# Nanobody variants against a DUF551 domain-containing protein

The target is a DUF551 domain-containing protein from a Magnetococcales bacterium.

Target sequence: MTQTEQSFKKKTLSELSKQFESWGFTDIRTPHLPEKHLPTRTVSGFHPDMTFKKHNVLFIVEVVSGGVLENDGNFDKWLVYSDRAKDVKGCFWILVPEGCKVEFVSKINDLYINASVHEL

Starting nanobody, numbered sequentially along the chain: QVKLEESGGGLVQAGGSLRLSCAASGSVSNADLVGWFRQAPGKEREFVADIMFGNDVPYYADSVKGRFTIYRDNYKNTVYLQMNSLKPEDTAVYYCNAQFLRRLSKYWGQGTQVTVSS

Folding the sequences together gives this model.
């Protein structure tokens, strides 16, 4: 992961963490904010960017700064996260840049990844 | 810039029904989380129900479960609260809350009065 990607994730997840606390989400975990949150638990050796609970339902969250091509190496782990969310009756969210939703939805459908795609 | 407008409140006899609406205007996208809250005089605002876009699994406070149904109209950026079997204890001002991942924003409506007479 590049320094630019690390900086993007840290900034974005810091803002998300504050907002999600105000939304009443609990048990917020992220490896990118170690001063404030515990790291996410691994899913088959991967660390999701963030997890949280809403009404005791687990949400797995990934944030990205680029389009589908820039994220070609991430879809294998996203399938793993999709499967975990299904197993625990939780949700998997992929947060993408403005304008990228359609291409990510198309790609994850082709790969049978069950996730909600949200634009930032 | 986003404005939430609640409607559908009013006076109804116990056992009756009302449907509240929460319409969002000025938004580029649908809200990611929409909830209904209520506040009776002298009490704290309490959660009633919410629904998240994408997963679309509604969640309800125990006091309204089985009587109230929250659902959305994806085309109108509108969320509804169908309230059946109303009781005097449901009397309150009902507020809509909408939360957006885009720009991480949160909005409240002005409230709509629901009064249930015995």
């Amino acid at each position: 992961m590049t320094q630019t990607e690390q900086s993007f994730k840290k900034k974005t997840l810091s803002e998300l963490s504050k907002q999600f606390e105000s939304w009443g989400f609990t048990d917020i975990r992220t490896p990118h904010l170690p001063e404030k949150h515990l790291p996410t638990r691994t899913v088959s050796g991967f660390h999701p960017d963030m997890t949280f609970k809403k009404h005791n339902v687990l949400f797995i969250v990934e944030v990205v700064s680029g389009g589908v091509l820039e994220n070609d190496g991430n879809f294998d782990k996203w399938l793993v996260y999709s499967d975990r969310a299904k197993d625990v009756k939780g949700c998997f969210w992929i947060l993408v840049p403005e304008g990228c939703k359609v291409e990510f939805v198309s790609k994850i459908n082709d790969l049978y990844i069950n996730a909600s795609v949200h634009e930032l | 810039q986003v404005k939430l407008e609640e409607s559908g409140g009013g006076l109804v006899q116990a056992g009756g029904s009302l449907r509240l609406s929460c319409a969002a205007s000025g938004s580029v996208s649908n809200a990611d989380l929409v909830g209904w809250f209520r506040q009776a005089p002298g009490k704290e605002r309490e959660f009633v129900a919410d629904i998240m876009f994408g997963n679309d699994v509604p969640y309800y406070a125990d006091s309204v479960k089985g009587r109230f149904t929250i659902y959305r109209d994806n085309y109108k950026n509108t969320v509804y609260l169908q309230m059946n079997s109303l009781k005097p204890e449901d009397t309150a001002v009902y507020y809509c809350n909408a939360q957006f991942l885009r720009r991480l924003s949160k909005y409240w409506g002005q409230g709509t009065q629901v009064t249930v007479s015995s």

Every structure and binding outcome here comes from prediction, not measurement.

## M52→R/Y59→N/Q99→D

Carrying M52→R/Y59→N/Q99→D, the binder is predicted to bind worse than the starting design, which remains the working design. Before mutation, CDR2's M52 rests against target F25, K54, F59 and W93, Y59 against target H55, and CDR3's Q99 hydrogen-bonds to target W23. The variant has no reliable pose. Placing charges beside these aromatic rings may be costly, but no single mutation can be blamed.

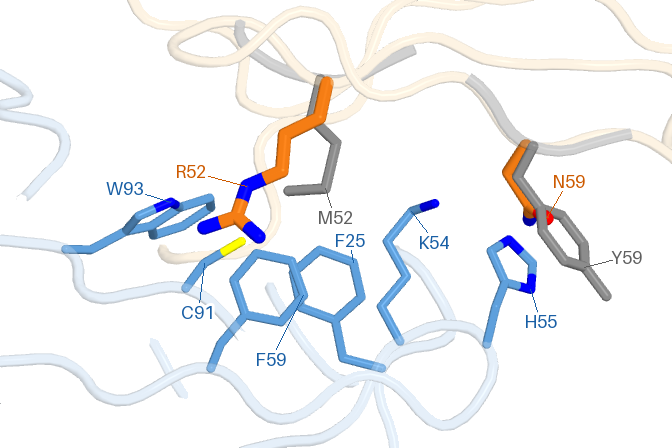
M52→R and Y59→N are laid onto the earlier pose near target F25, K54, H55, F59 and W93, with old side chains gray, new ones orange and target residues blue. Dashes in these pictures mark polar contacts in a single prediction; the discussion ignores those that don't recur across predictions.

## Y59→L/L104→Q

Under Y59→L/L104→Q, predicted affinity holds about steady. L59 still touches target H55. In CDR3, L104 lies along target helix residues E15, L16 and Q19; glutamine gives up L16 but hydrogen-bonds to E15. The binder's F100 backbone gains a hydrogen bond to target Q19, while its D50 loses one to H55. These trades may cancel, and neither mutation is kept.

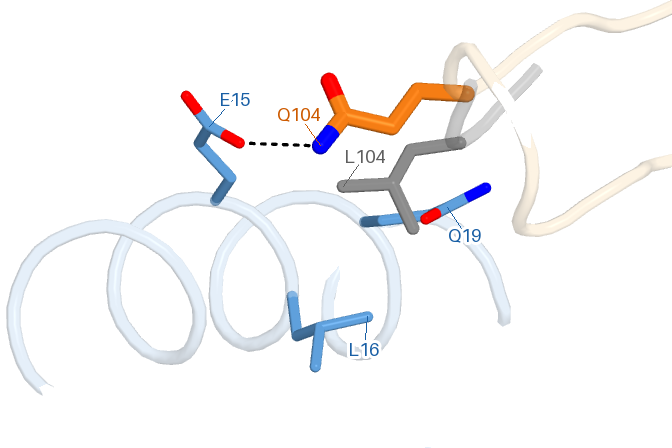
L104→Q is shown beside target E15, L16 and Q19.

## Q99→W/F100→V

If Q99→W/F100→V is made, the binder is expected to bind worse, so the working design stands. Q99 both packs against and hydrogen-bonds to target W23, which F100 only grazes. The variant cannot be placed with confidence. Tryptophan may be too bulky at 99, though the valine could also contribute.

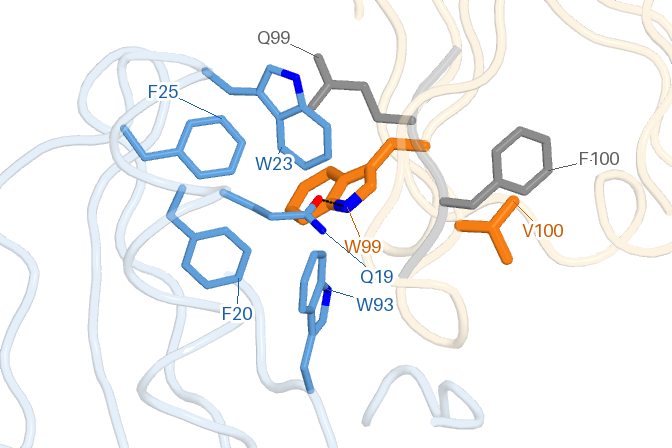
Q99→W and F100→V are shown with target Q19, F20, W23, F25 and W93.

## N55→E/Q99→N

Swapped into the working design, N55→E/Q99→N boosts predicted binding, and both mutations carry forward. In CDR2, E55 keeps asparagine's contact with target C91 and adds a hydrogen bond to W93, plausibly because its longer side chain reaches the indole NH. N99 retains the packing and hydrogen bond to target W23. The new bond is a possible explanation, but the mutations are not tested separately.

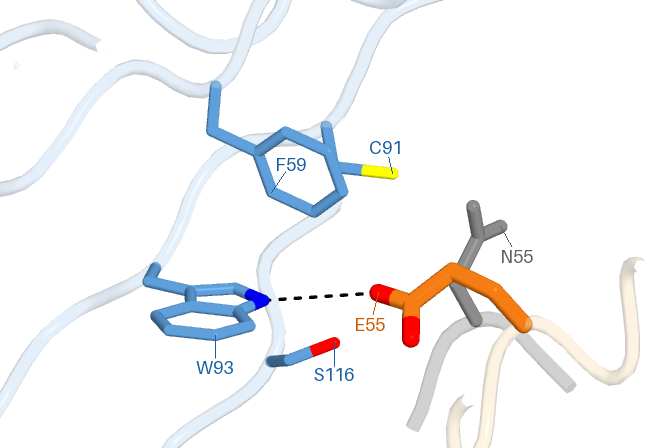
N55→E is shown with target F59, C91, W93 and S116.

## D32→N/R102→G/L104→K

Carrying D32→N/R102→G/L104→K, the binder is modelled to bind about like the working design, which is retained. In CDR1, N32 preserves aspartate's hydrogen bond to target H118. Glycine at CDR3 position 102 removes the salt bridge to target E98, and K104 loses leucine's hold on E15 and Q19. Backbone hydrogen bonds from binder F100, G102 and R103 to target Q19 appear, perhaps compensating.

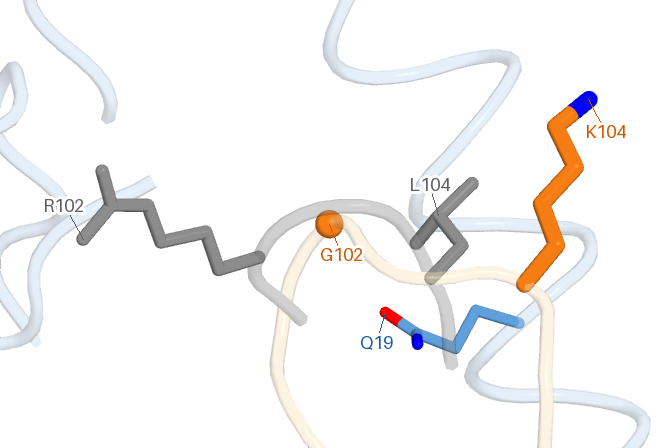
R102→G and L104→K are shown near target Q19, with the old binder laid onto the new pose.

## P58→T/Y59→F/F100→Y

Under P58→T/Y59→F/F100→Y, computed affinity goes up, and this becomes the working design. Without its hydroxyl, the binder's ring at 59 touches target K54 as well as H55. Neighbouring position 58 makes no lasting contact before or after, and Y100 still only brushes target W23. Binder R102 gains target L120, but E55 loses its hydrogen bond to W93 and L101 its packing there. These mixed changes do not clearly explain the gain.

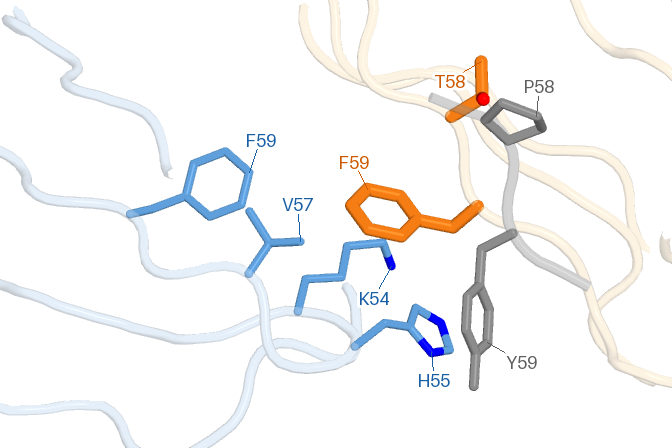
Y59→F and P58→T are shown with target K54, H55, V57 and F59.

## S29→R/F59→Y

If S29→R/F59→Y is made, binding is predicted to weaken, and the variant is dropped. Neither serine nor arginine at CDR1 position 29 holds onto the target. Y59 touches target K54 and H55 as phenylalanine does, and binder L101 regains W93. The contacts leave the decline unexplained.

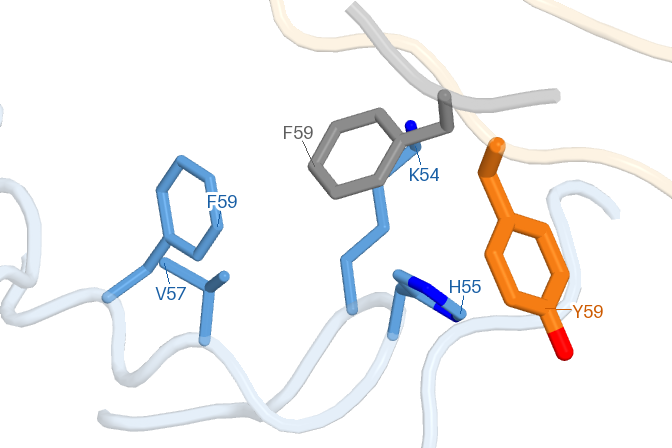
F59→Y is shown with target K54, H55, V57 and F59.

## V57→I/F59→Y

Swapped in, V57→I/F59→Y leaves predicted binding about the same and is not adopted. The binder's V57, in CDR2, only skims target C91, whereas the larger isoleucine reaches the target's own V57 and F59. Y59 keeps target H55 but loses K54. Binder L101 gains W93 while R102 loses L120, so added and lost packing may balance.

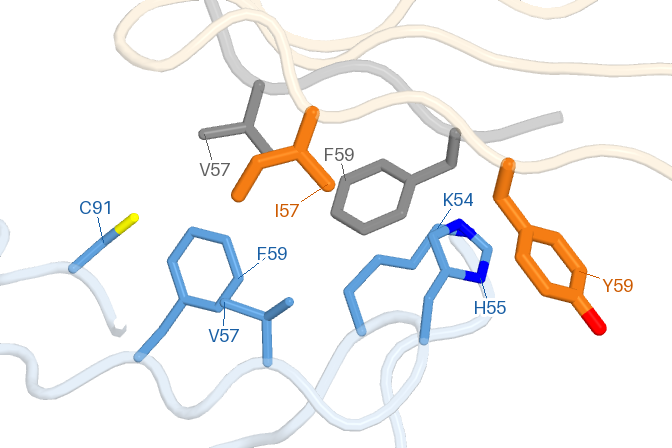
F59→Y and V57→I are shown with target K54, H55, V57, F59 and C91.

## L33→I/D50→Y

Carrying L33→I/D50→Y, the binder is predicted to bind far worse than the working design, which stays. CDR1's L33 sits against target W23, and D50, at the start of CDR2, forms a salt bridge with target K54. No dependable pose emerges for the variant. Tyrosine cannot supply that negative charge and needs more room, a plausible cause, although isoleucine's different branching may also matter.

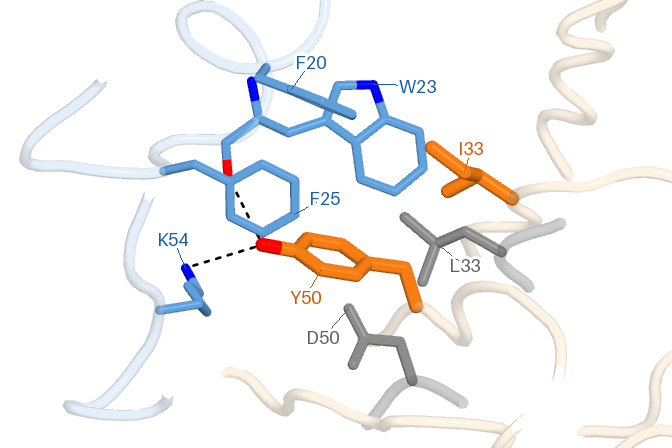
D50→Y and L33→I are shown with target F20, W23, F25 and K54.

## M52→L/F59→Y

Under M52→L/F59→Y, expected affinity goes down, and neither mutation is kept. L52 still meets target F25, F59 and W93, but both mutated positions lose target K54. The decline comes despite binder L101 gaining W93, R102 making a backbone hydrogen bond with E119, and R103 pairing with E98. Flexible, unbranched methionine may fit this patch better, though Y59 clouds the comparison.

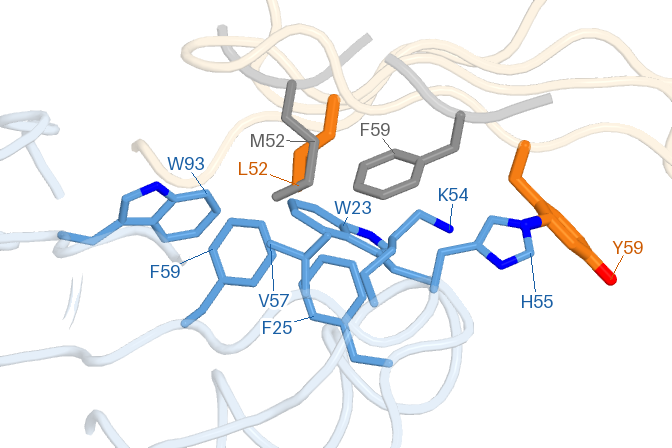
M52→L and F59→Y are shown with target W23, F25, K54, H55, V57, F59 and W93.

## G54→A/L101→I

If G54→A/L101→I is made, the binder is predicted to bind better, and both mutations join the working design. In CDR3, I101 keeps target W23, L95 and H118 and trades F20 for W93. In CDR2, A54 loses glycine's faint contact with target S116, yet adjacent E55 now packs against W93 and hydrogen-bonds to it and S116. Binder M52 loses K54. Isoleucine may suit the hydrophobic patch, or alanine may steady the loop.

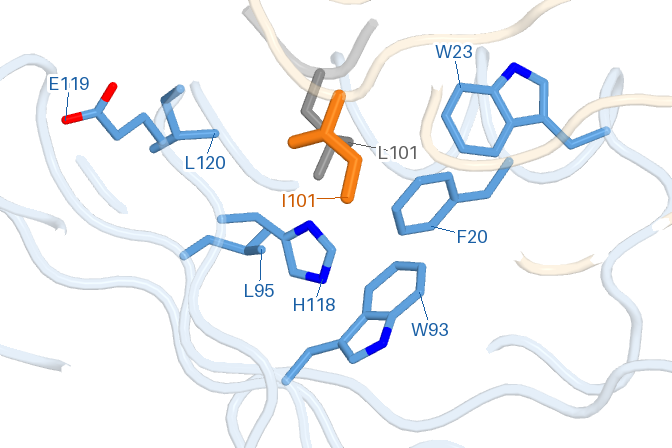
L101→I is shown among target F20, W23, W93, L95, H118, E119 and L120.

## F59→Y/K106→P

Swapped into the working design, F59→Y/K106→P impairs modelled binding and is set aside. The binder's F59 touches target K54, H55 and V57; tyrosine keeps only H55. In CDR3, proline removes K106's hydrogen bond to target S22. Binder N99 also loses its hydrogen bond to W23, I101 its packing with L95, and R102 its packing with E98. Proline may distort CDR3, outweighing gains such as hydrogen bonds from E55 to target H118 and from the Y100 backbone to Q19.

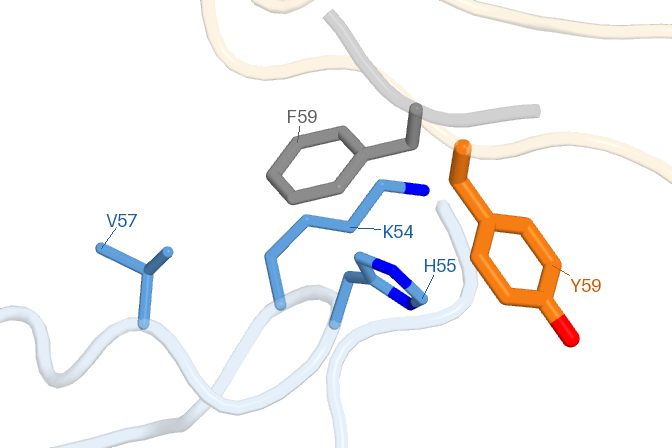
F59→Y is shown with target K54, H55 and V57.

## D32→N/F59→T

Carrying D32→N/F59→T, the binder is predicted to bind better, giving a new working design. N32 touches target W23 and hydrogen-bonds to H118 just as aspartate does. The small T59 only grazes target K54 and H55, while binder V57 now rests against target K54 and V57. Binder E55 loses its bond to S116, and L104 loses L16. Removing the ring may let CDR2 settle differently, but losing the charge at 32 could also help.

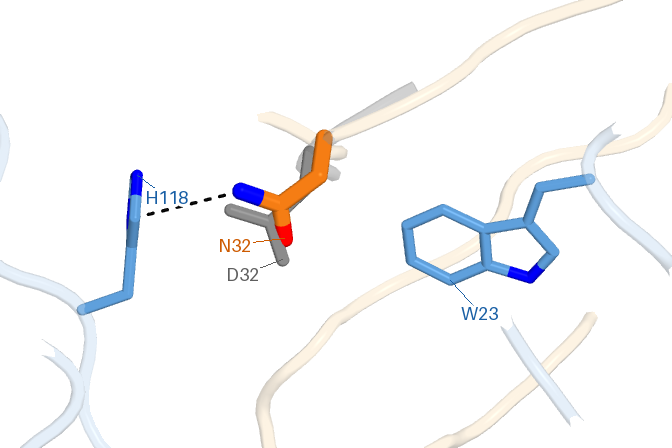
D32→N is shown with target W23 and H118.

## T59→Y/R102→G

Under T59→Y/R102→G, predicted affinity falls, so the working design is unchanged. R102 forms a salt bridge with target E98, lies against E119 and L120, and hydrogen-bonds to the L120 backbone. G102 offers only a backbone hydrogen bond to Q19. Y59 touches target H55, but binder V57 loses K54, and L104 loses E15 and Q19. New hydrogen bonds from binder E55 and Y100 apparently do not compensate.

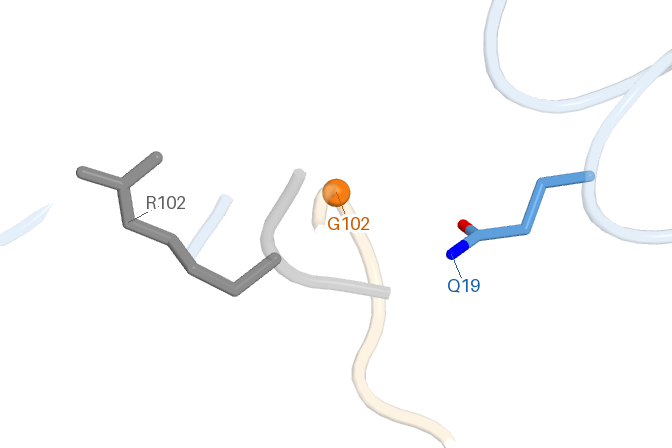
R102→G is shown near target Q19, with the old binder laid onto the new pose.

## S29→R/A31→P/M52→L

If S29→R/A31→P/M52→L is made, weaker binding is expected, and the mutations are discarded. R29 now forms a salt bridge with target E119, while CDR1 position 31 has no stable contact as alanine or proline. L52 keeps target F25, K54 and F59 but loses W93. Both leucine variants thus shed part of methionine's packing, suggesting a poorer fit, though proline could also strain CDR1.

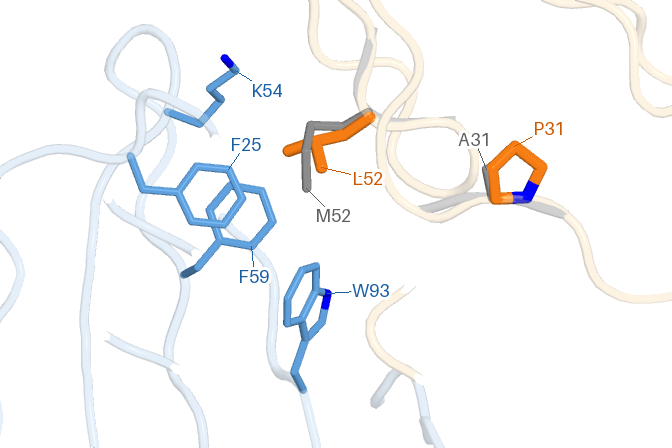
M52→L and A31→P are shown with target F25, K54, F59 and W93.

## V57→I/R102→G

Swapped in, V57→I/R102→G lowers computed affinity and is not carried forward. I57 keeps target V57 and trades K54 for F59. G102 again gives up target E98, E119 and L120, and binder L104 loses E15, while the CDR3 backbone gains hydrogen bonds to Q19. Glycine is tolerated in the earlier variant, where the arginine it replaces engages only E98, so arginine's broader contacts may now cost more to lose.

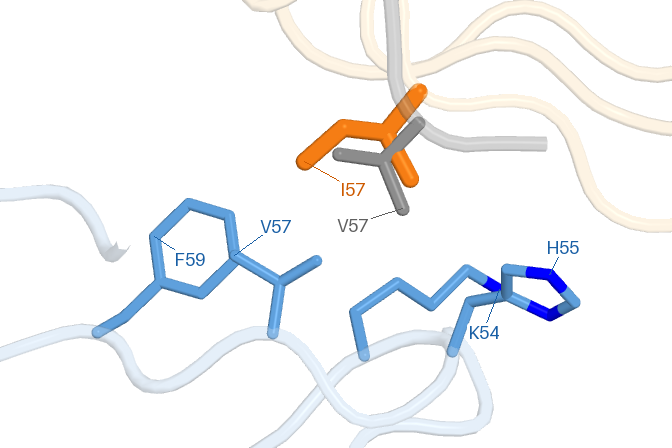
V57→I is shown with target K54, H55, V57 and F59.

## S29→R/T59→Y

Carrying S29→R/T59→Y, the binder is predicted to bind worse, and the working design stands. R29 finds no lasting partner, and Y59 rests against target H55, which threonine only brushes. The contacts do not account for the loss.

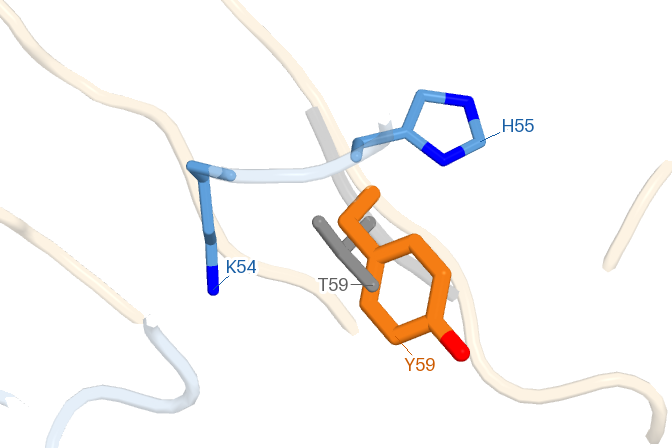
T59→Y is shown with target K54 and H55.

## The final design

The best design overall carries D32→N/G54→A/N55→E/P58→T/Y59→T/Q99→N/F100→Y/L101→I. It is predicted to bind far better than the start, with a confidently modelled interface.

Final sequence: QVKLEESGGGLVQAGGSLRLSCAASGSVSNANLVGWFRQAPGKEREFVADIMFAEDVTTYADSVKGRFTIYRDNYKNTVYLQMNSLKPEDTAVYYCNANYIRRLSKYWGQGTQVTVSS

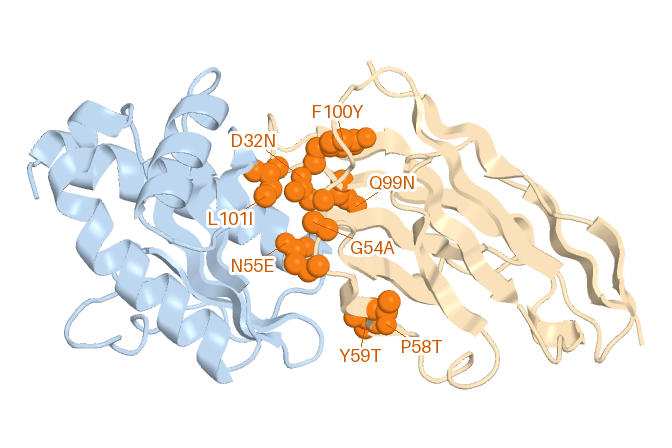
The whole final complex is shown with the target pale blue, the binder pale orange and side chains that differ from the start as orange spheres.

## What the predictions favor

Mutations always come in groups here, so preferences at single positions are inferences.

The predictions favor covering the target's aromatic surface with well-fitting nonpolar side chains. Flexible M52 spans target F25, K54, F59 and W93, branched I101 meets W23, W93, L95 and H118, and L33 lies against W23. Compact amides suit the positions alongside: N99 at target W23, and N32 at W23 and H118.

Around this core, they favor an acid at binder 50 for target K54, a glutamate at 55 reaching W93, and an arginine at 102 for E98 and the target's C-terminal residues. Binder V57 covers target K54 and V57, and L104 rests on the helix at E15 and Q19, although polar replacements at 104 are tolerated in combination. Position 59 needs no ring: threonine serves, and restoring tyrosine never accompanies a predicted gain.

The predictions argue against tyrosine at 50 paired with isoleucine at 33, arginine or leucine at 52, aspartate or tryptophan at 99, and glycine at 102 once arginine is fully engaged. Arginine at 29 and proline at 31 or 106 appear only in variants predicted to bind worse, even when a new salt bridge or hydrogen bond forms.